# Substitutions in a minibinder against ribosomal protein bS20

The target was bS20 from the PVC group of bacteria, a protein of the small ribosomal subunit.

Target sequence: MPNLKSAKKRVRQNEVRREGNLQVRTRVKSARRAMMEALTAGDTEQGAVALKVYHSVLDKAAKKGVLKKNTAIRRKTNATNQLRKLA

Starting sequence of the 94-residue minibinder: SEEIDRLAEEFAALPEDEEGREAVRILIRRMGEIFDDISAAEMEEMVRRVAAMSPENFSIYVGILFDDMTPEETGGFSAAERHRALQEAVRRRQ

Structure prediction before any mutation:
Amino acid sequence: MPNLKSAKKRVRQNEVRREGNLQVRTRVKSARRAMMEALTAGDTEQGAVALKVYHSVLDKAAKKGVLKKNTAIRRKTNATNQLRKLA
Amino acid sequence: SEEIDRLAEEFAALPEDEEGREAVRILIRRMGEIFDDISAAEMEEMVRRVAAMSPENFSIYVGILFDDMTPEETGGFSAAERHRALQEAVRRRQ
């Protein structure tokens, strides 16, 4: 008989990872939306707050492997450079 | 939503050149993906505010809007091309 406990453990681990990855992707979307809202309002202070959150969420996504490290670095740099222009 | 998709096509029908039409379609549909819980009336107001931005602020806006997409996914348009096309669409819609 194959090792059913090991097979069940792998299935559950994959399900938890997939659910966690979806949650991380949702947080990235929400953080970007907050930045877009600040830009539409022309609110520099709101934009700075949203940028900090976006950086944090991208770093967490890279740590969990949802994003490649270089992708996260590029997106953080792009967002910082773009929002700096508001000041 | 179906309302936002219809709005995107209504604006996208207004630029005279095919590239402008495609640029507007891509922009508004992407805005709808980010703001997926607002009405078409709220989205139209947002589109008008975005079109009215300075070139610098518009460039910032689209740079963040598309920061998770490749140039191929967004049609490869510059910020200036997108802004000009959106401004044309907004002028013609009234």

The site lay on the target's helices, combining nonpolar M35, M36 and L39 with basic residues such as R32, R33, R75 and K85, and polar ones such as T40, Y54 and Q82. All structures and binding changes were predicted by computation, and none was confirmed by measurement. Each trial was compared with the template, the best design up to that point.

## Trial 1: N57Q

Variant N57Q was predicted to be affinity-enhancing and became the template. On binder helix 4, N57 had only grazed target L86, and glutamine, the same amide on a longer stem, made no stable target contact. The contacts did not explain the gain.

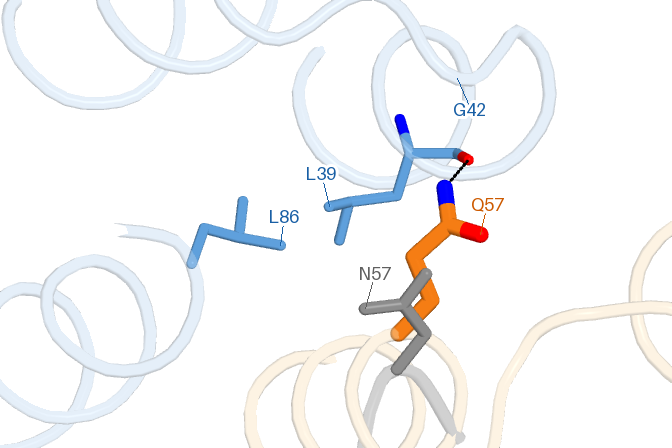
N57Q near target L39, G42 and L86, with the old side chain gray, the new one orange and target residues blue. Each close-up shows one of several predicted models, with close polar atoms joined by dashes; only those that persist from model to model count as bonds in the text.

## Trial 2: Q57T

The computed affinity of Q57T improved on the template, and the substitution was carried forward. Unlike glutamine, threonine brushed target L39 and L86, although binder G63 lost a backbone hydrogen bond to target N78. A compact side chain with a methyl group may have suited these leucines better than either amide.

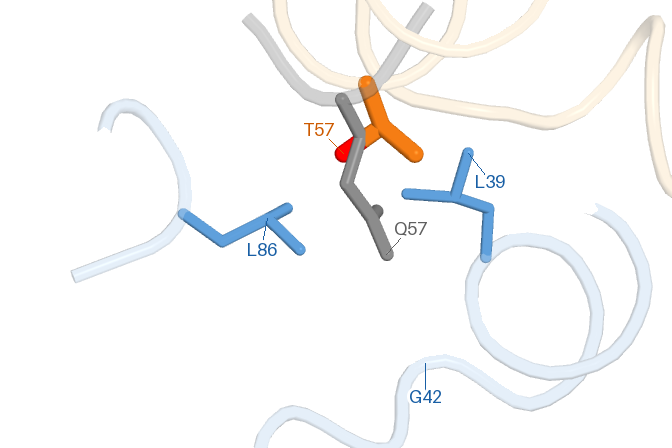
Q57T beside target L39, G42 and L86.

## Trial 3: I64F

For I64F, the predicted verdict was an impaired binder, so I64 stayed. This helix 4 residue had packed against target M35, M36, A79 and Q82. Phenylalanine exchanged Q82 for L39 and kept the backbone hydrogen bond to target R32. Elsewhere, binder D67 gained contacts while binder I60 left target K85. The larger, rigid ring probably fitted this patch less well than isoleucine.

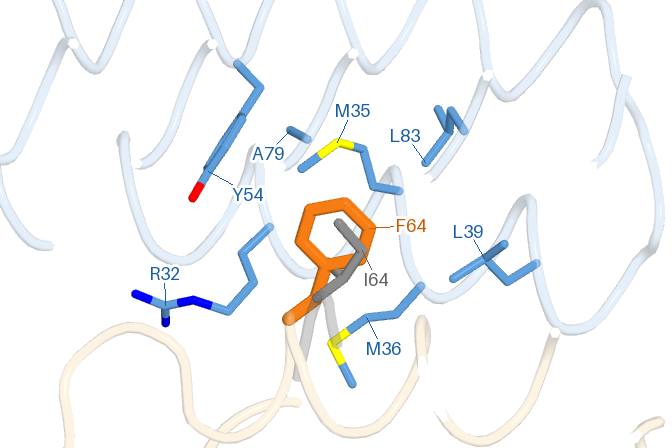
I64F among target R32, M35, M36, L39, Y54, A79 and L83.

## Trial 4: V50T

V50T seemed to leave modelled affinity lower and was dropped. V50, on binder helix 3, had lightly touched target T40, whereas threonine held no lasting contact. Binder M53 also lost its packing against target L39, and binder I64 its backbone hydrogen bond to target R32. Replacing a methyl with a hydroxyl may have unsettled the packing that supported the interface.

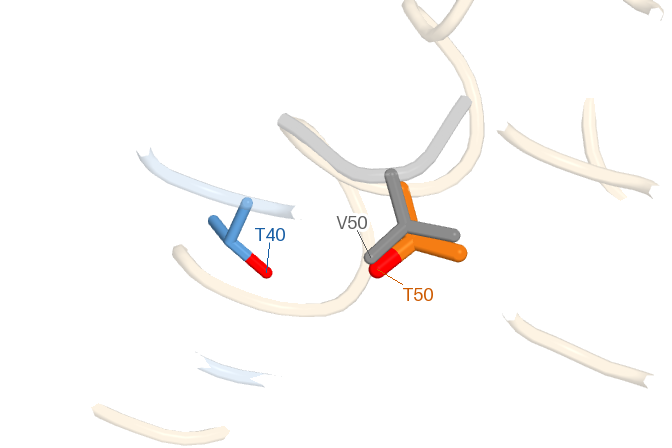
V50T with target T40.

## Trial 5: L65W

Introducing L65W was predicted to lower binding sharply, and the template was retained. L65, on binder helix 4, had rested against target M36. The variant could not be placed reliably on the target, leaving its contacts unknown. The bulky indole plausibly needed more room than this position offered.

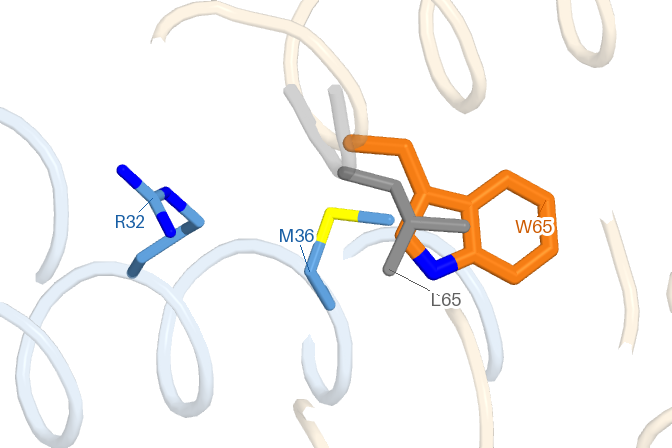
L65W near target R32 and M36.

## Trial 6: F35N

Following F35N, predicted affinity decreased relative to the template, which kept F35. From a binder loop, the ring had lain against target R33, M36 and E37. Asparagine reached only R33, through packing and a hydrogen bond. That bond apparently could not make up for the loss of a large hydrophobic side chain.

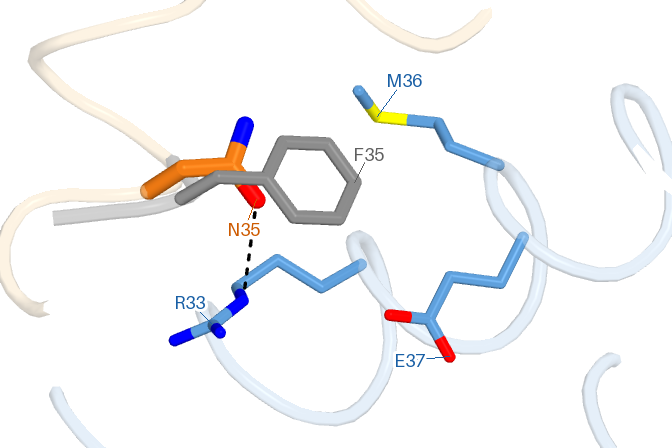
F35N alongside target R33, M36 and E37.

## Trial 7: I60A

Variant I60A was computed to be affinity-enhancing and joined T57 in the template. On binder helix 4, isoleucine had contacted target L39, Q82, K85 and L86, of which alanine kept L39 and Q82. Hydrogen bonds appeared from binder S59 to target K85 and from the binder G63 backbone to target N78. Removing bulk may have let the helix settle more comfortably against the target.

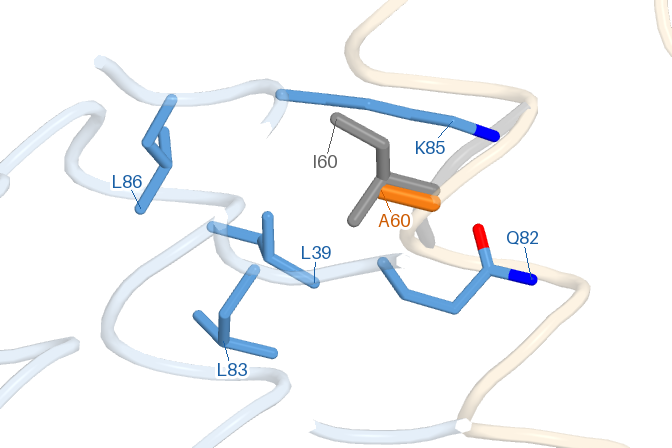
I60A with target L39, Q82, L83, K85 and L86.

## Trial 8: I34A

The predicted affinity of I34A showed no clear departure from the template, which stayed unchanged. I34, on binder helix 2, had leaned on target R33, while alanine merely skimmed target K29, R33 and M36. Binder I64 also lost its backbone hydrogen bond to target R32. Neither that bond nor the isoleucine's packing appeared essential.

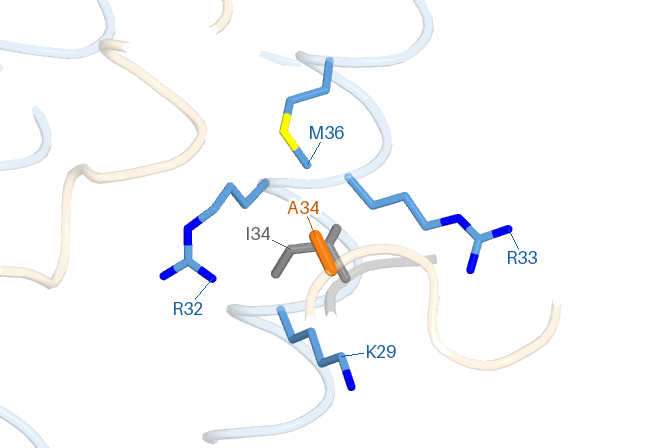
I34A near target K29, R32, R33 and M36.

## Trial 9: D67W

The computed verdict on D67W was a severely impaired binder, and it was set aside. In a binder loop, D67 had formed a salt bridge with target R32 and a hydrogen bond with target Y54. Tryptophan made neither and lay against target R75 instead. Binder G63 also lost its bond to target N78, and binder I64 its packing against target M35 and A79. Swapping a small carboxylate for a large neutral ring probably both removed a charged anchor and disturbed the neighbouring helix.

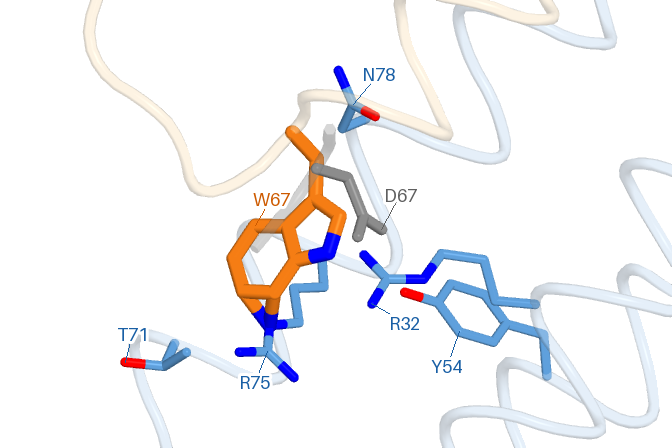
D67W among target R32, Y54, T71, R75 and N78.

## Trial 10: Y61E

Y61E appeared to leave predicted affinity far lower, so Y61 remained. This tyrosine on binder helix 4 had covered target M36 and L39, and the variant yielded no dependable binding arrangement. Although the target was rich in basic residues, this patch was nonpolar, and burying a carboxylate there in place of an aromatic ring would likely have been costly.

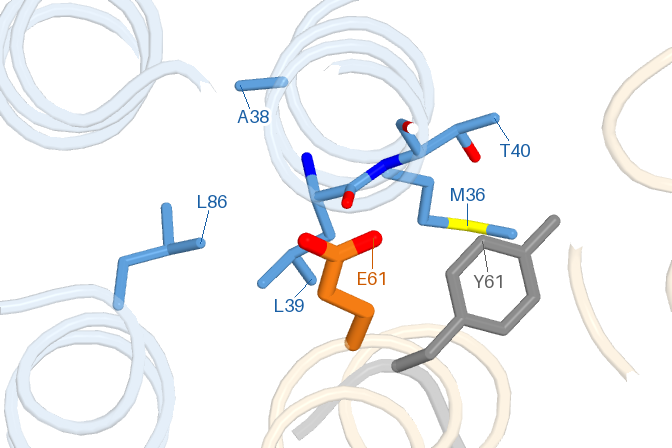
Y61E laid onto the earlier design's pose, with target M36, A38, L39, T40 and L86.

## Trial 11: A60V

Introducing A60V was predicted to leave binding intact, and alanine stayed in the template. Valine added target L83, K85 and L86 to alanine's contacts, but binder T57 no longer packed against target L39, and the hydrogen bonds of binder S59 and G63 disappeared. Gains and losses may have cancelled, with valine still small enough for a position where isoleucine had fared worse than alanine.

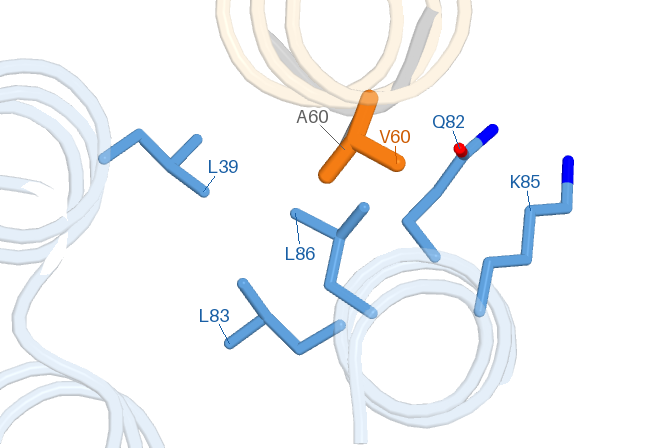
A60V with target L39, Q82, L83, K85 and L86.

## Trial 12: F35M

After F35M, modelled affinity was maintained at about the template's level, and F35 was kept. Like asparagine, methionine retained target R33 but lost M36 and E37, so those lost contacts alone could not explain the decline with F35N. Hydrophobic bulk may have mattered more, and new packing between binder M46 and target T40 may have helped.

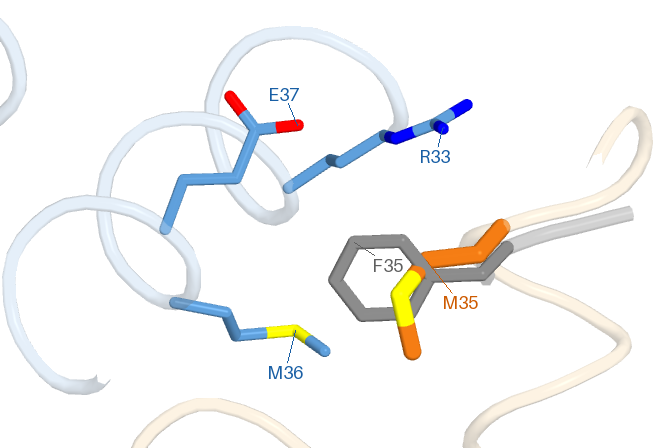
F35M alongside target R33, M36 and E37.

## Trial 13: S59A

Variant S59A was predicted to be affinity-preserving and was not adopted. Removing the hydroxyl on binder helix 4 eliminated the hydrogen bond to target K85, leaving only glancing contact with target Q82 and K85. That bond therefore seemed to contribute little, and was unlikely to account for the benefit of I60A.

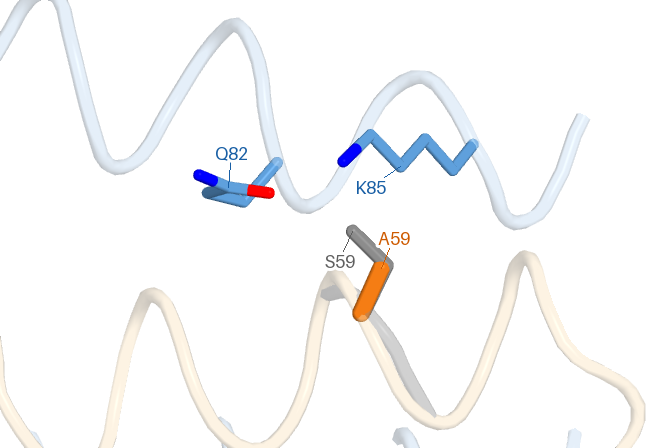
S59A beside target Q82 and K85.

## Trial 14: R49I

The computed affinity of R49I was about level with the template, which was retained. Both arginine and isoleucine, on binder helix 3, packed against target T40, and in the variant binder Y61 reached T40 too. The contact apparently did not depend on a positive charge.

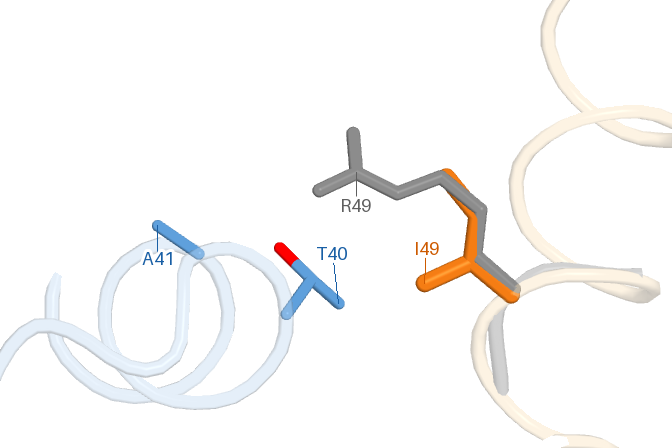
R49I near target T40 and A41.

## Trial 15: M53S

For M53S, the predicted verdict was an equivalent binder, and M53 stayed. This binder loop residue had rested on target T40, whereas the shorter serine had no persistent contact. Binder R49 also lost T40, and binder T57 and Y61 lost target L39, while Y61 gained T40. This part of the interface seemed able to rearrange at little cost.

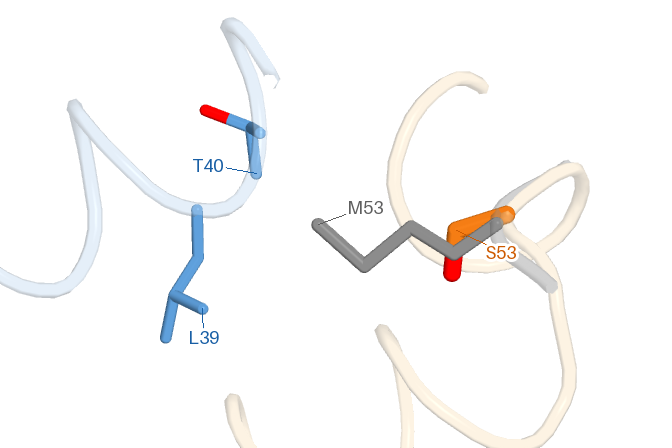
M53S with target L39 and T40.

## Trial 16: M53T

M53T seemed to leave predicted affinity where it was, and the template was unchanged. Threonine likewise gave up methionine's contact with target T40. Binder Y61 again picked up T40, and binder I34 met target R32. Tolerance of both small polar residues suggested that the methionine was dispensable.

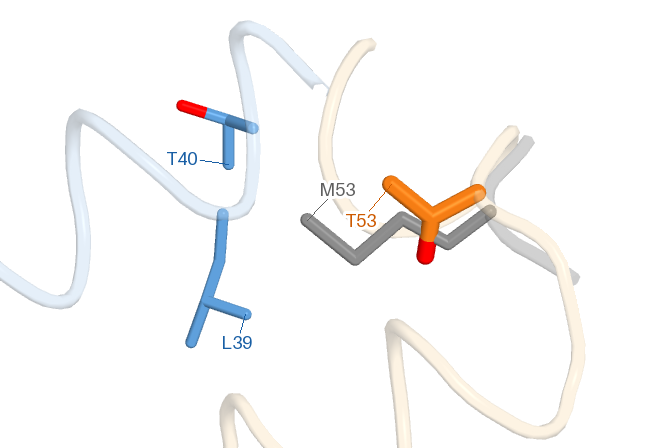
M53T with target L39 and T40.

## The resulting design

The best design came from trial 7 and carried N57T, reached by way of glutamine, together with I60A. It was predicted to bind far better than the start, with a confidently modelled interface.

Final sequence: SEEIDRLAEEFAALPEDEEGREAVRILIRRMGEIFDDISAAEMEEMVRRVAAMSPETFSAYVGILFDDMTPEETGGFSAAERHRALQEAVRRRQ

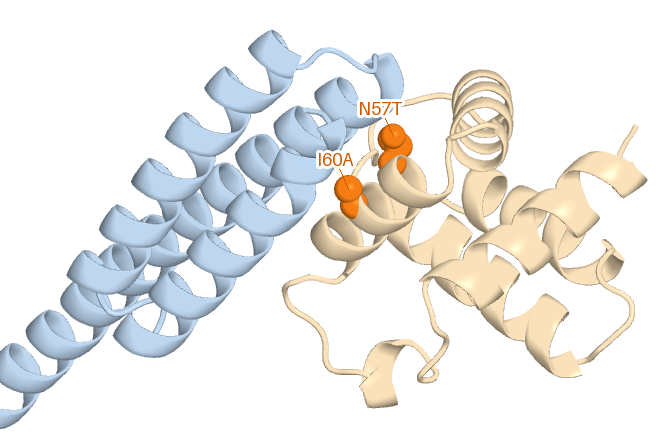
The whole final complex, with the target pale blue, the binder pale orange and side chains that differ from the start as orange spheres.

## What the predictions favored

The predictions favored a hydrophobic face on binder helix 4, with Y61, I64 and L65 covering target M35, M36 and L39, and an acidic D67 paired with target R32 and Y54. On the same helix, threonine did best of the residues tried at 57, and position 60 preferred a small residue, alanine or valine. Binder position 35 suited a sizeable nonpolar side chain, phenylalanine or methionine, against target R33. Binder positions 34, 49, 53 and 59 tolerated the substitutions tried.

The predictions argued against larger aromatic residues at binder positions 64, 65 and 67, an acid at 61, isoleucine at 60, and small polar replacements for F35 or V50. Overall, they favored side chains matched to the local space and polarity over added bulk or isolated hydrogen bonds.